Side-chain substitutions in an antibody Fv directed at an acidic cupin surface

A surface crowded with carboxylates is a difficult partner: each one gives up water on burial and needs a hydrogen bond or a countercharge in return. The site considered here, on a bacterial (S)-ureidoglycine aminohydrolase cupin domain-containing protein, mixes such groups with aromatic side chains across loops and strands. All structures and outcomes below come from computation, and none has been checked by experiment.

Target sequence: MTAPAYSTSVDSDAYEPFEAGVVNWLRQDDDVAAGIWVCRPEEQPGIHEAEFEKNETIYIIEGRVRVEIVGGETYELGPGDSAAFVKGTVGRWKVLEAVKEFFVYS

Starting Fv: VH: QVQLVQSGAEVKKPGSSVKVSCKASGGSSSSGTYIWVRQAPGQGLEWMGRISLIFGITNYAQKFQGRVTITADKSTTTAYMELSSLRSEDTAVYYCARYGNFYKPYEDLDWGQGTLVTVSS VL: DIQMTQSPSTLSASVGDRVTITCRASQSVKNGLAWYQQKPGKAPKLLIYKASNLASGVPSRFSGSGSGTEFTLTISSLQPDDFATYYCQQSKTYPYTFGQGTKLEIK

Computed backbone of the complex, before any changes:
Amino acid sequence: MTAPAYSTSVDSDAYEPFEAGVVNWLRQDDDVAAGIWVCRPEEQPGIHEAEFEKNETIYIIEGRVRVEIVGGETYELGPGDSAAFVKGTVGRWKVLEAVKEFFVYS
Amino acid sequence: QVQLVQSGAEVKKPGSSVKVSCKASGGSSSSGTYIWVRQAPGQGLEWMGRISLIFGITNYAQKFQGRVTITADKSTTTAYMELSSLRSEDTAVYYCARYGNFYKPYEDLDWGQGTLVTVSS
Amino acid sequence: DIQMTQSPSTLSASVGDRVTITCRASQSVKNGLAWYQQKPGKAPKLLIYKASNLASGVPSRFSGSGSGTEFTLTISSLQPDDFATYYCQQSKTYPYTFGQGTKLEIK
Repeated sequence: MTAPAYSTSVDSDAYEPFEAGVVNWLRQDDDVAAGIWVCRPEEQPGIHEAEFEKNETIYIIEGRVRVEIVGGETYELGPGDSAAFVKGTVGRWKVLEAVKEFFVYS
Repeated sequence: QVQLVQSGAEVKKPGSSVKVSCKASGGSSSSGTYIWVRQAPGQGLEWMGRISLIFGITNYAQKFQGRVTITADKSTTTAYMELSSLRSEDTAVYYCARYGNFYKPYEDLDWGQGTLVTVSS
Repeated sequence: DIQMTQSPSTLSASVGDRVTITCRASQSVKNGLAWYQQKPGKAPKLLIYKASNLASGVPSRFSGSGSGTEFTLTISSLQPDDFATYYCQQSKTYPYTFGQGTKLEIK
């Protein structure tokens, strides 16, 4: 049983709690996990280090985040910016302004 | 794949506090959410609260607000639940559980063995 | 808080029977509904998540359906290992409240 298409909206009421902030899942199956993440700085205070367990591609709809790659570059991403991080990368994350982010894990 | 081991059973007097630990080993322990659930003898499951391991962010059921404190220690991969002002109706088995796979949390839900806390005079 | 109400509280059945347990939420939880099995002295075991998805390692005789406020767990052909207490839990918003449980007993 396979859905022929998926859709969601930043304004949907389908948000549910996430590790920090809330998430509105577009797709969540064995192949792909994708959705819209909404988080205010106070909901993810400080800088948090995490390893990417999958490839992650993001697009910033609103707000601003900083991602410091351990052993690599620092990215400050705002509205309209995209980035992709390879599985196994270790990043240090900080939400600078209340963010709405589309993400895909693949 | 993640194994959760809880601290041992405790007998407590009314008005005191108890702190139960839940140590994770195996798998990725750098992310995930720990939850605490209790079950009084012969009764159903009751969700108490949760903590994000990475962020330290907590949410508590209203019933326990002001009496429960959930903490985590990232360096030892251990979560703690402390319940204060104990009453006889707090006698229960306290379970921890952990979602380690944040993009598929329901597929990696692991449970601890439970900790019996008995509150009696 | 969202109240979850299960029915029946106790169900007697024989091996091979088809069994259905119902769970009702006090407000819509969309598809945010999980089912757990618990045997005496053991931690709960996840069976179904997001209303209808079978958890890893769970036999295919278990299935879930429903959305919004009304949900069902079905066991298509009851086995001896299935005699246990079953709980629903909403997973739409904190606190993730449980139903009161349904004890499935051997007839």

Binder residues are marked HC (heavy chain) or LC (light chain), and unmarked residues belong to the target. Numbering is sequential along each chain. Each trial is compared with the parent sequence, the best design up to that point.

In the starting model, HC G32, T33, R50 and S52 form hydrogen bonds around E19. HC F55, I57, F102 and Y103 supply packing, while HC K104 and E107 lie near D30. The LC meets the target between D13 and P17, with salt bridges from LC K30 to D13 and LC K50 to E16.

Trial 1 substitutes F to D at HC position 55, in CDR-H2. The resulting complex is likely far looser than with the parent sequence. The phenyl ring rests against E19, A20, Q44 and H48, whereas the variant has no reliable pose. Aspartate probably removes needed nonpolar surface while bringing negative charge close to E19.

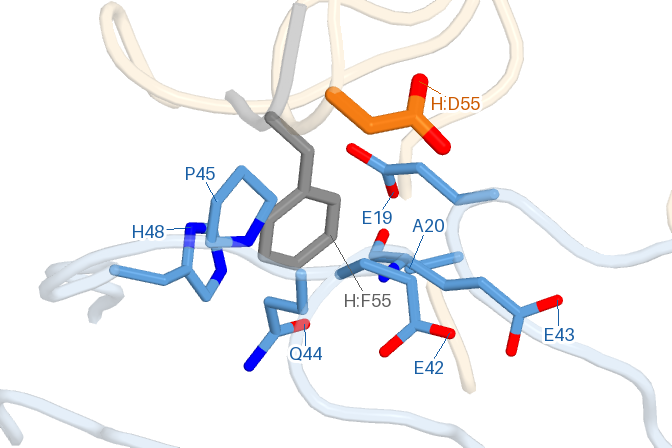
F to D at HC position 55 near E19, A20, Q44 and H48, with the old side chain gray, the new one orange and target residues blue. Dashes in these pictures mark polar contacts in a single prediction; the text goes by what most predictions agree on, which may be fewer bonds.

Trial 2 combines S to D at HC position 31 with Y to E at HC position 106. In this variant, the predicted interaction is greatly weakened. The original residues graze E53 and E16, respectively, so each substitution puts an acid beside an acid. Repulsion may explain why no dependable pose emerges.

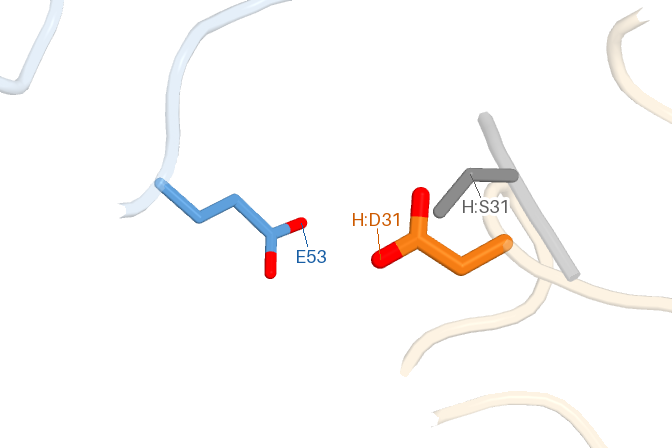
S to D at HC position 31, beside E53.

Trial 3 introduces Y to K at HC position 103, T to D at LC position 93 and Y to L at LC position 96. The modelled interaction suffers severely. HC Y103 packs against A33, K54 and Y105 and bonds to Q28 through its backbone; the LC residues only brush P17. The variant cannot be placed with confidence. Lysine seems ill suited to the ring's surroundings, but its effect is not isolated.

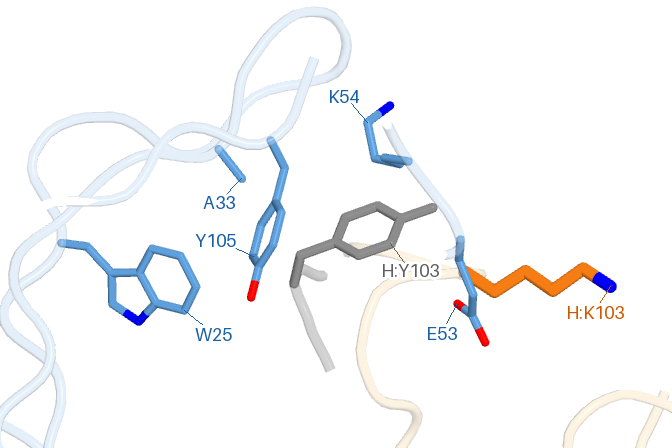
Y to K at HC position 103 near W25, A33, K54 and Y105, with the variant overlaid on the earlier design's pose.

Trial 4 pairs F to L at HC position 55 with K to R at LC position 92. Should these be adopted, the target is expected to be held more weakly. Leucine lacks the flat face of HC F55, and arginine alters the group that hydrogen-bonds to the backbone of D13 and Y15. Either could matter, and the new pose is uncertain.

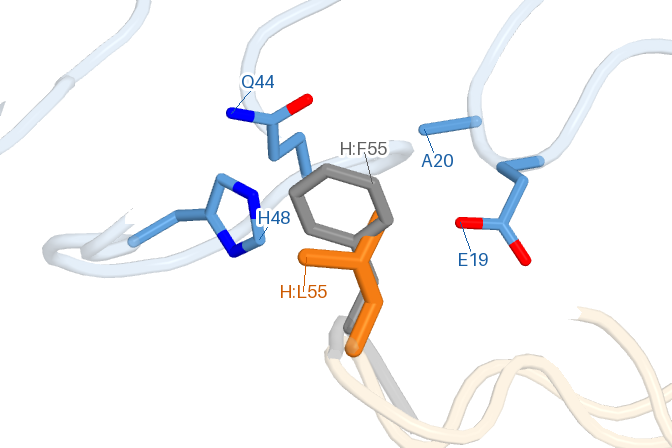
F to L at HC position 55, with E19, A20, Q44 and H48.

Trial 5 changes S to N at HC position 52. With asparagine installed, the Fv is predicted to be a far inferior binder. The serine hydroxyl hydrogen-bonds to E19, and the variant yields no trustworthy pose. An amide can also donate a hydrogen bond, so the difficulty is probably its greater size or different geometry.

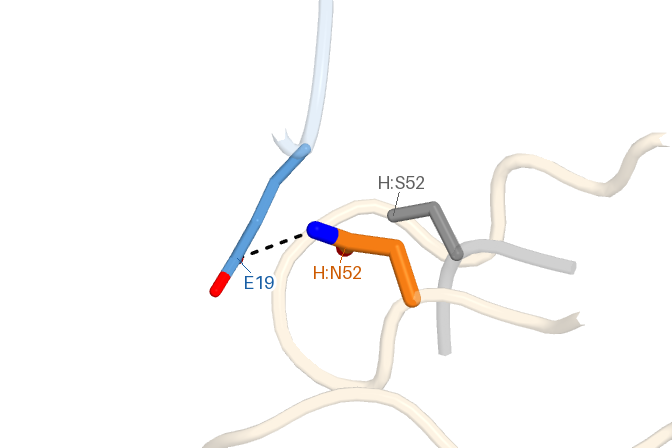
S to N at HC position 52, next to E19.

Trial 6 changes I to V at HC position 57. This complex is likely tighter than with the parent sequence. Isoleucine packs against A20 and E43, while valine only skims these residues, E19 and P45. The backbone hydrogen bond from HC G32 to E19 also disappears, so the contacts do not explain the gain. HC V57 is carried forward.

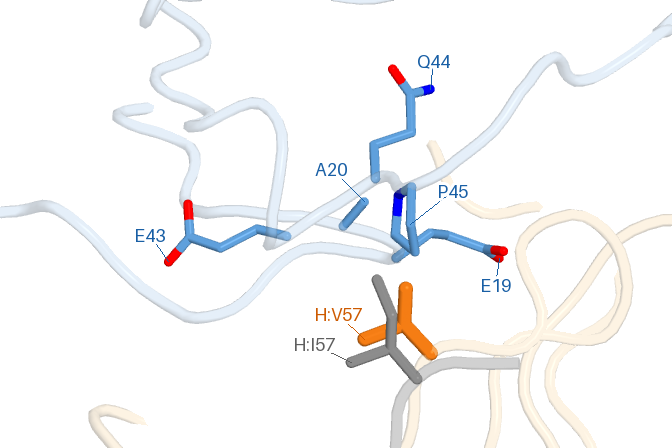
I to V at HC position 57, with E19, A20, E43 and P45.

Trial 7 makes three HC substitutions: G to N at position 32, F to L at position 55 and E to M at position 107. The computed interaction is greatly weakened, and no pose is well supported. Methionine removes a like charge near D30, but asparagine adds bulk beside E19 and the HC F55 ring is again lost. Their separate effects are unknown.

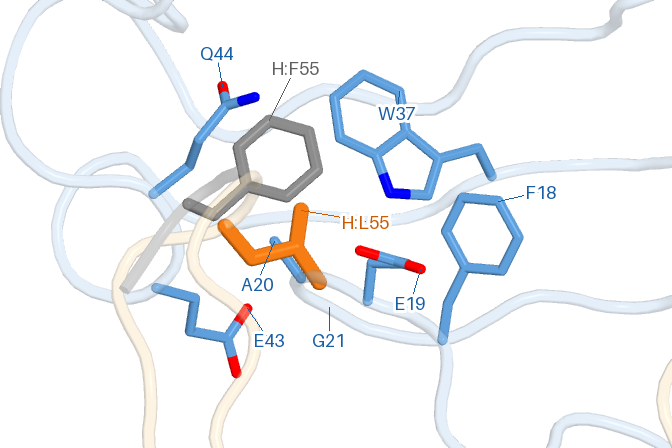
F to L at HC position 55 near E19, A20, W37 and Q44, with the variant overlaid on the earlier design's pose.

Trial 8 combines T to S at LC position 93 with Y to L at LC position 96, both in CDR-L3. The predicted interaction is essentially unaffected. Serine brushes P17 as threonine does. Leucine gives up the tyrosine's packing on P17, while LC K50 gains a hydrogen bond to Q28, which may compensate. The parent sequence is retained.

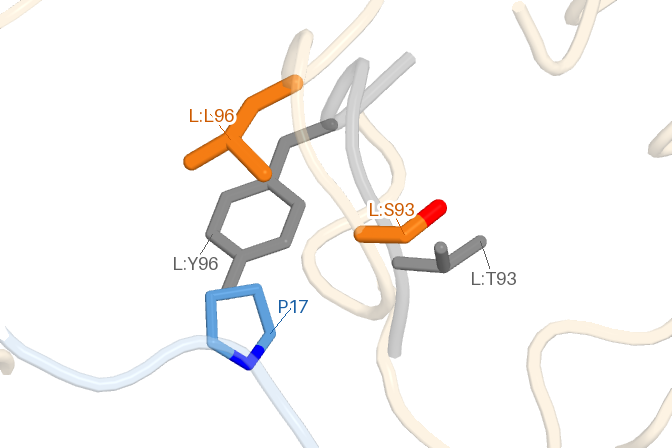
Y to L at LC position 96 and T to S at LC position 93, with P17.

Trial 9 introduces S to L at HC position 29, S to H at HC position 52 and F to L at HC position 102. Should these be adopted, the target is expected to be held far more weakly. HC S29 makes no stable contact, HC S52 bonds to E19, and HC F102 packs against F18, E19 and Y105. The variant's placement is unresolved. Given trial 5, enlarging HC S52 is a plausible cause.

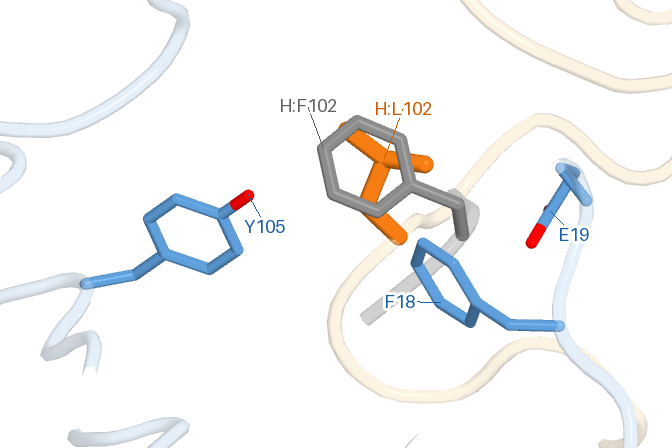
F to L at HC position 102, with F18, E19 and Y105.

Trial 10 pairs S to G at LC position 91 with Y to L at LC position 94. With both installed, the Fv is predicted to be an inferior binder. The light contact with E16 and the ring's packing on P17 vanish, as do the bonds from LC K30 to D13 and from LC K92 to D13 and Y15. New contacts by HC F55 and Y99 apparently cannot offset this loosening of the LC.

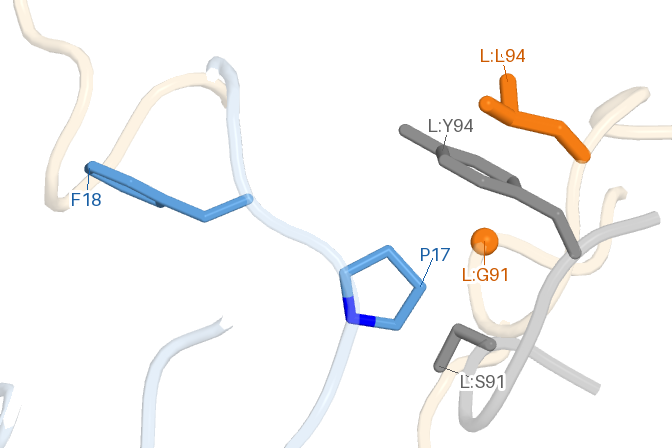
Y to L at LC position 94 and S to G at LC position 91, with P17 and F18.

Trial 11 combines I to S at HC position 54 with P to H at HC position 105. The complex is likely looser than with the parent sequence. Serine exchanges a backbone hydrogen bond to H48 for bonds to E19, and histidine adds a glancing contact with W25 to that with Q28. HC G32 and LC K50 also gain hydrogen bonds, so the contacts alone do not account for the decline. Lost hydrophobic bulk or loop rigidity may contribute.

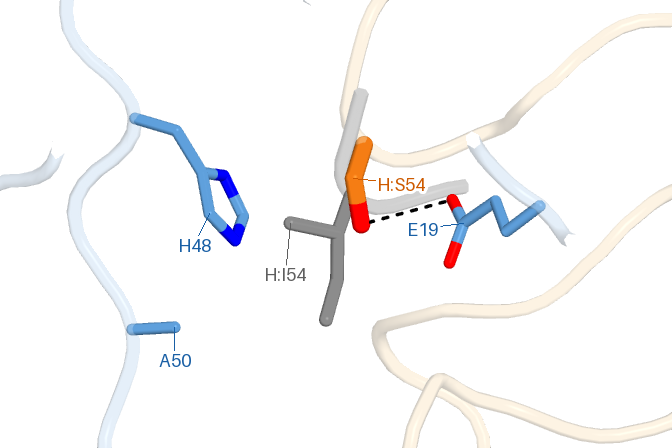
I to S at HC position 54, with E19, H48 and A50.

Trial 12 makes three HC substitutions: S to K at position 31, F to I at position 102 and K to N at position 104. In this variant, the modelled interaction is strengthened. Where serine only grazes E53, lysine forms a salt bridge with it and hydrogen-bonds to the E51 backbone. Isoleucine keeps only the packing on E19, and asparagine surrenders the salt bridge to D30. The new charge pair may outweigh these losses, although it is not tested alone. All three are carried forward.

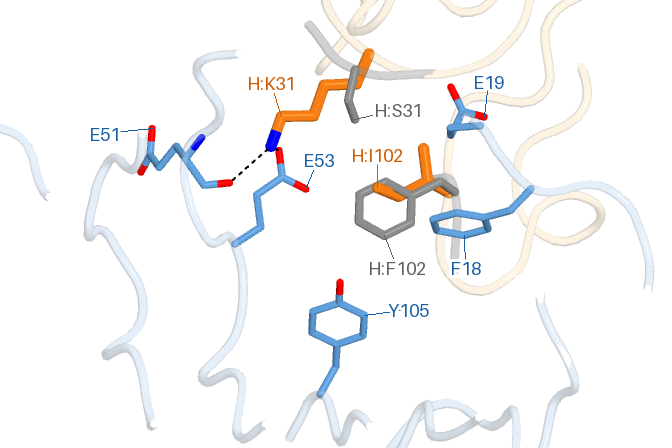
F to I at HC position 102 and S to K at HC position 31, with F18, E19, E51, E53 and Y105.

Trial 13 pairs K to R at LC position 50 with K to Q at LC position 92. The predicted interaction suffers severely, leaving no credible pose. In the parent sequence, LC K50 pairs with E16, while LC K92 lies against A14 and bonds to the backbone of D13 and Y15. Together with trial 4, this suggests that those backbone carbonyls prefer lysine's compact ammonium group, though both trials include another substitution.

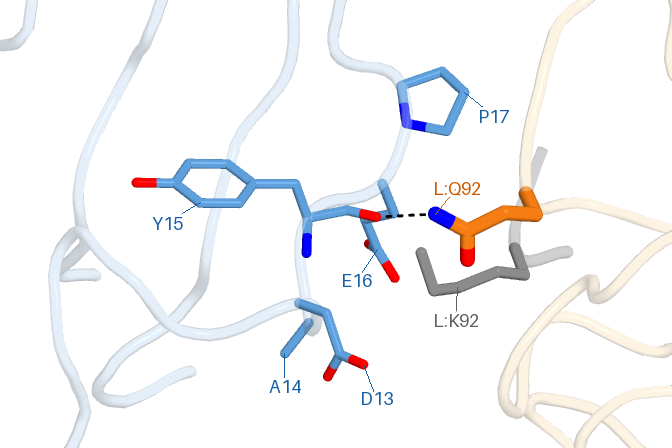
K to Q at LC position 92, with D13, A14 and Y15.

Trial 14 introduces I to L at HC position 54, E to R at HC position 107 and G to N at LC position 32. Should these be adopted, the target is expected to be held more tightly. Arginine turns a repulsion with D30 into a salt bridge, the most plausible source of the gain. Leucine trades the backbone bond to H48 for light contact with H48, E49 and A50, and asparagine just reaches E16. HC R50 loses a bond to the F18 backbone. All three enter the parent sequence.

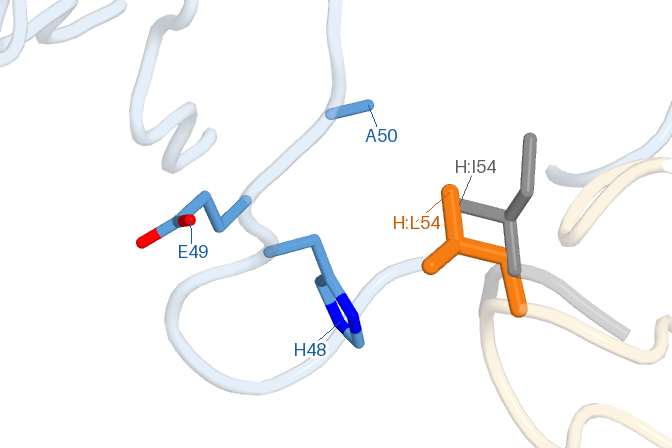
I to L at HC position 54, with H48, E49 and A50.

Trial 15 combines Y to F at HC position 103, N to R at HC position 104 and N to G at LC position 32. With these installed, the Fv is predicted to be a far inferior binder. Phenylalanine keeps the contacts with Q28 and Y105, leaves K54 and meets F18, W25 and A33. Arginine packs against D29 and pairs with D30, while glycine loses touch with E16. These largely reasonable contacts do not explain so large a decline.

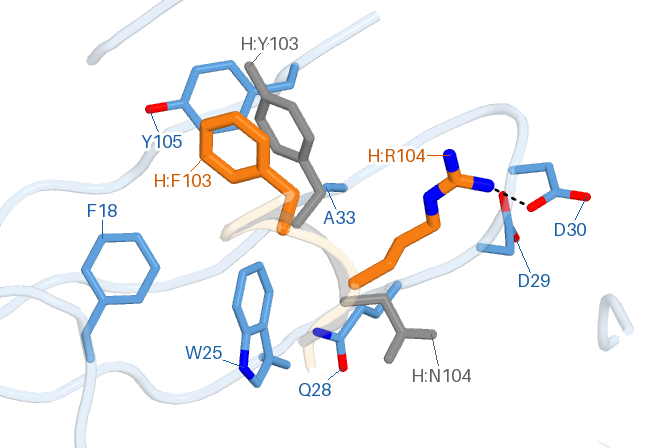
Y to F at HC position 103 and N to R at HC position 104, with F18, W25, Q28, D29, D30 and Y105.

Trial 16 makes three HC substitutions: S to R at position 52, I to L at position 102 and Y to L at position 103. The complex is likely far looser than with the parent sequence, and its pose is undetermined. Arginine complements E19 in charge but probably cannot fit the space that serine occupies. The leucines also replace side chains that pack on E19, K54 and Y105.

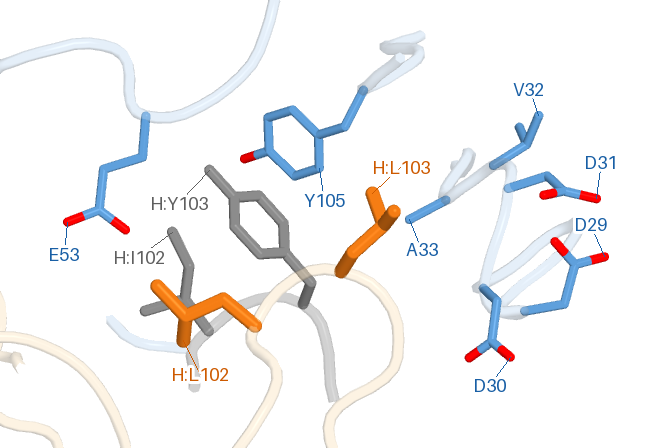
Y to L at HC position 103 and I to L at HC position 102, with D30, A33, E53 and Y105.

Trial 17 pairs G to D at HC position 56 with Y to F at LC position 94. In this variant, the computed interaction is strengthened. Aspartate makes light contact with H48 where glycine has none, and phenylalanine preserves the packing on P17, suggesting that the hydroxyl is dispensable. HC R50 regains its bond to the F18 backbone and packs against E19, and HC Y99 hydrogen-bonds to E19. These indirect changes may underlie the gain. Both substitutions are carried forward.

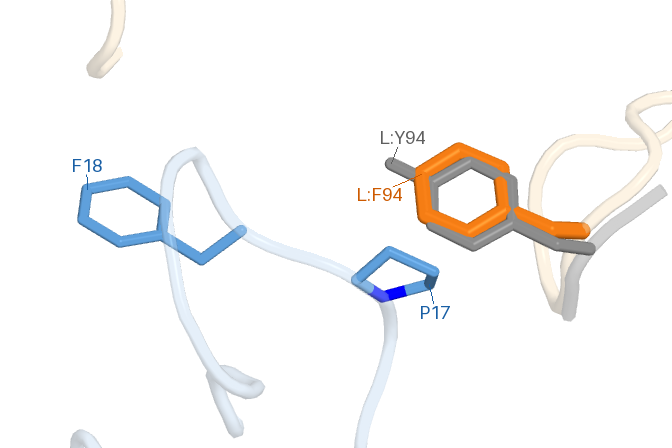
Y to F at LC position 94, with P17 and F18.

Trial 18 alters CDR-H3 with I to S at HC position 102, Y to P at HC position 103 and N to D at HC position 104. The predicted interaction suffers severely, and no convincing pose remains. In the parent sequence, HC I102 packs against F18 and E19, and HC Y103 sits among F18, W25, A33, F103 and Y105. Serine and proline probably forfeit much of this packing, proline also lacks a backbone NH, and aspartate brings an acid near D29 and D30.

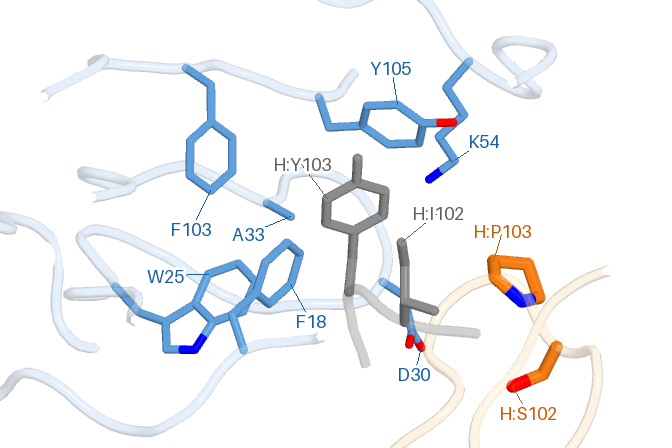
Y to P at HC position 103 and I to S at HC position 102 near F18, W25, F103 and Y105, with the variant overlaid on the earlier design's pose.

The best design overall is that of trial 17, which accumulates the substitutions of trials 6, 12, 14 and 17. It is predicted to bind far better than the starting Fv, with a confidently modelled interface.

Final Fv: VH: QVQLVQSGAEVKKPGSSVKVSCKASGGSSSKGTYIWVRQAPGQGLEWMGRISLLFDVTNYAQKFQGRVTITADKSTTTAYMELSSLRSEDTAVYYCARYGNIYNPYRDLDWGQGTLVTVSS VL: DIQMTQSPSTLSASVGDRVTITCRASQSVKNNLAWYQQKPGKAPKLLIYKASNLASGVPSRFSGSGSGTEFTLTISSLQPDDFATYYCQQSKTFPYTFGQGTKLEIK

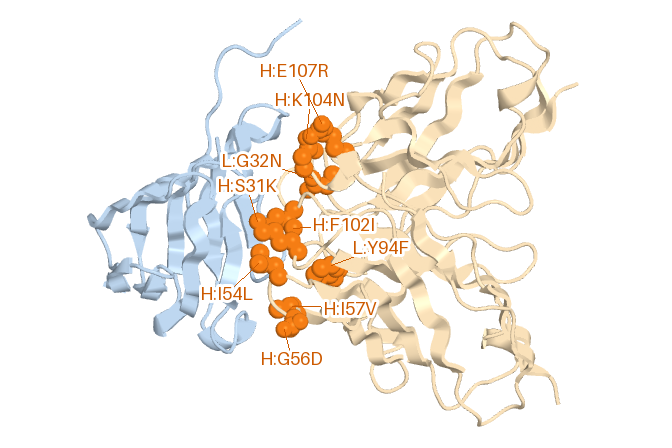
The whole final complex, with the target pale blue, the binder pale orange and side chains that differ from the start as orange spheres.

The predictions favor a close network of hydrogen-bond donors around E19, supplied by HC T33, R50, S52 and Y99, with a small serine at HC position 52. They also favor cations opposite the surrounding acids: HC K31 at E53, HC R107 at D30, LC K30 at D13 and LC K50 at E16, with LC K92 addressing the backbone of D13 and Y15. The preferred packing comes from HC F55 against A20, W37, Q44 and H48, HC Y103 in the aromatic patch of F18, W25, F103 and Y105, and a ring at LC position 94 on P17. Isoleucine serves at HC position 102 and valine at HC position 57, while LC positions 93 and 96 appear more tolerant.

The models disfavor enlarging HC S52, replacing HC F55, HC Y103 or LC K92, and placing acids directly against target carboxylates, although an acid is accommodated at HC position 56 near H48. Many of these preferences rest on combined substitutions, and additional hydrogen bonds or salt bridges do not by themselves ensure tighter predicted binding.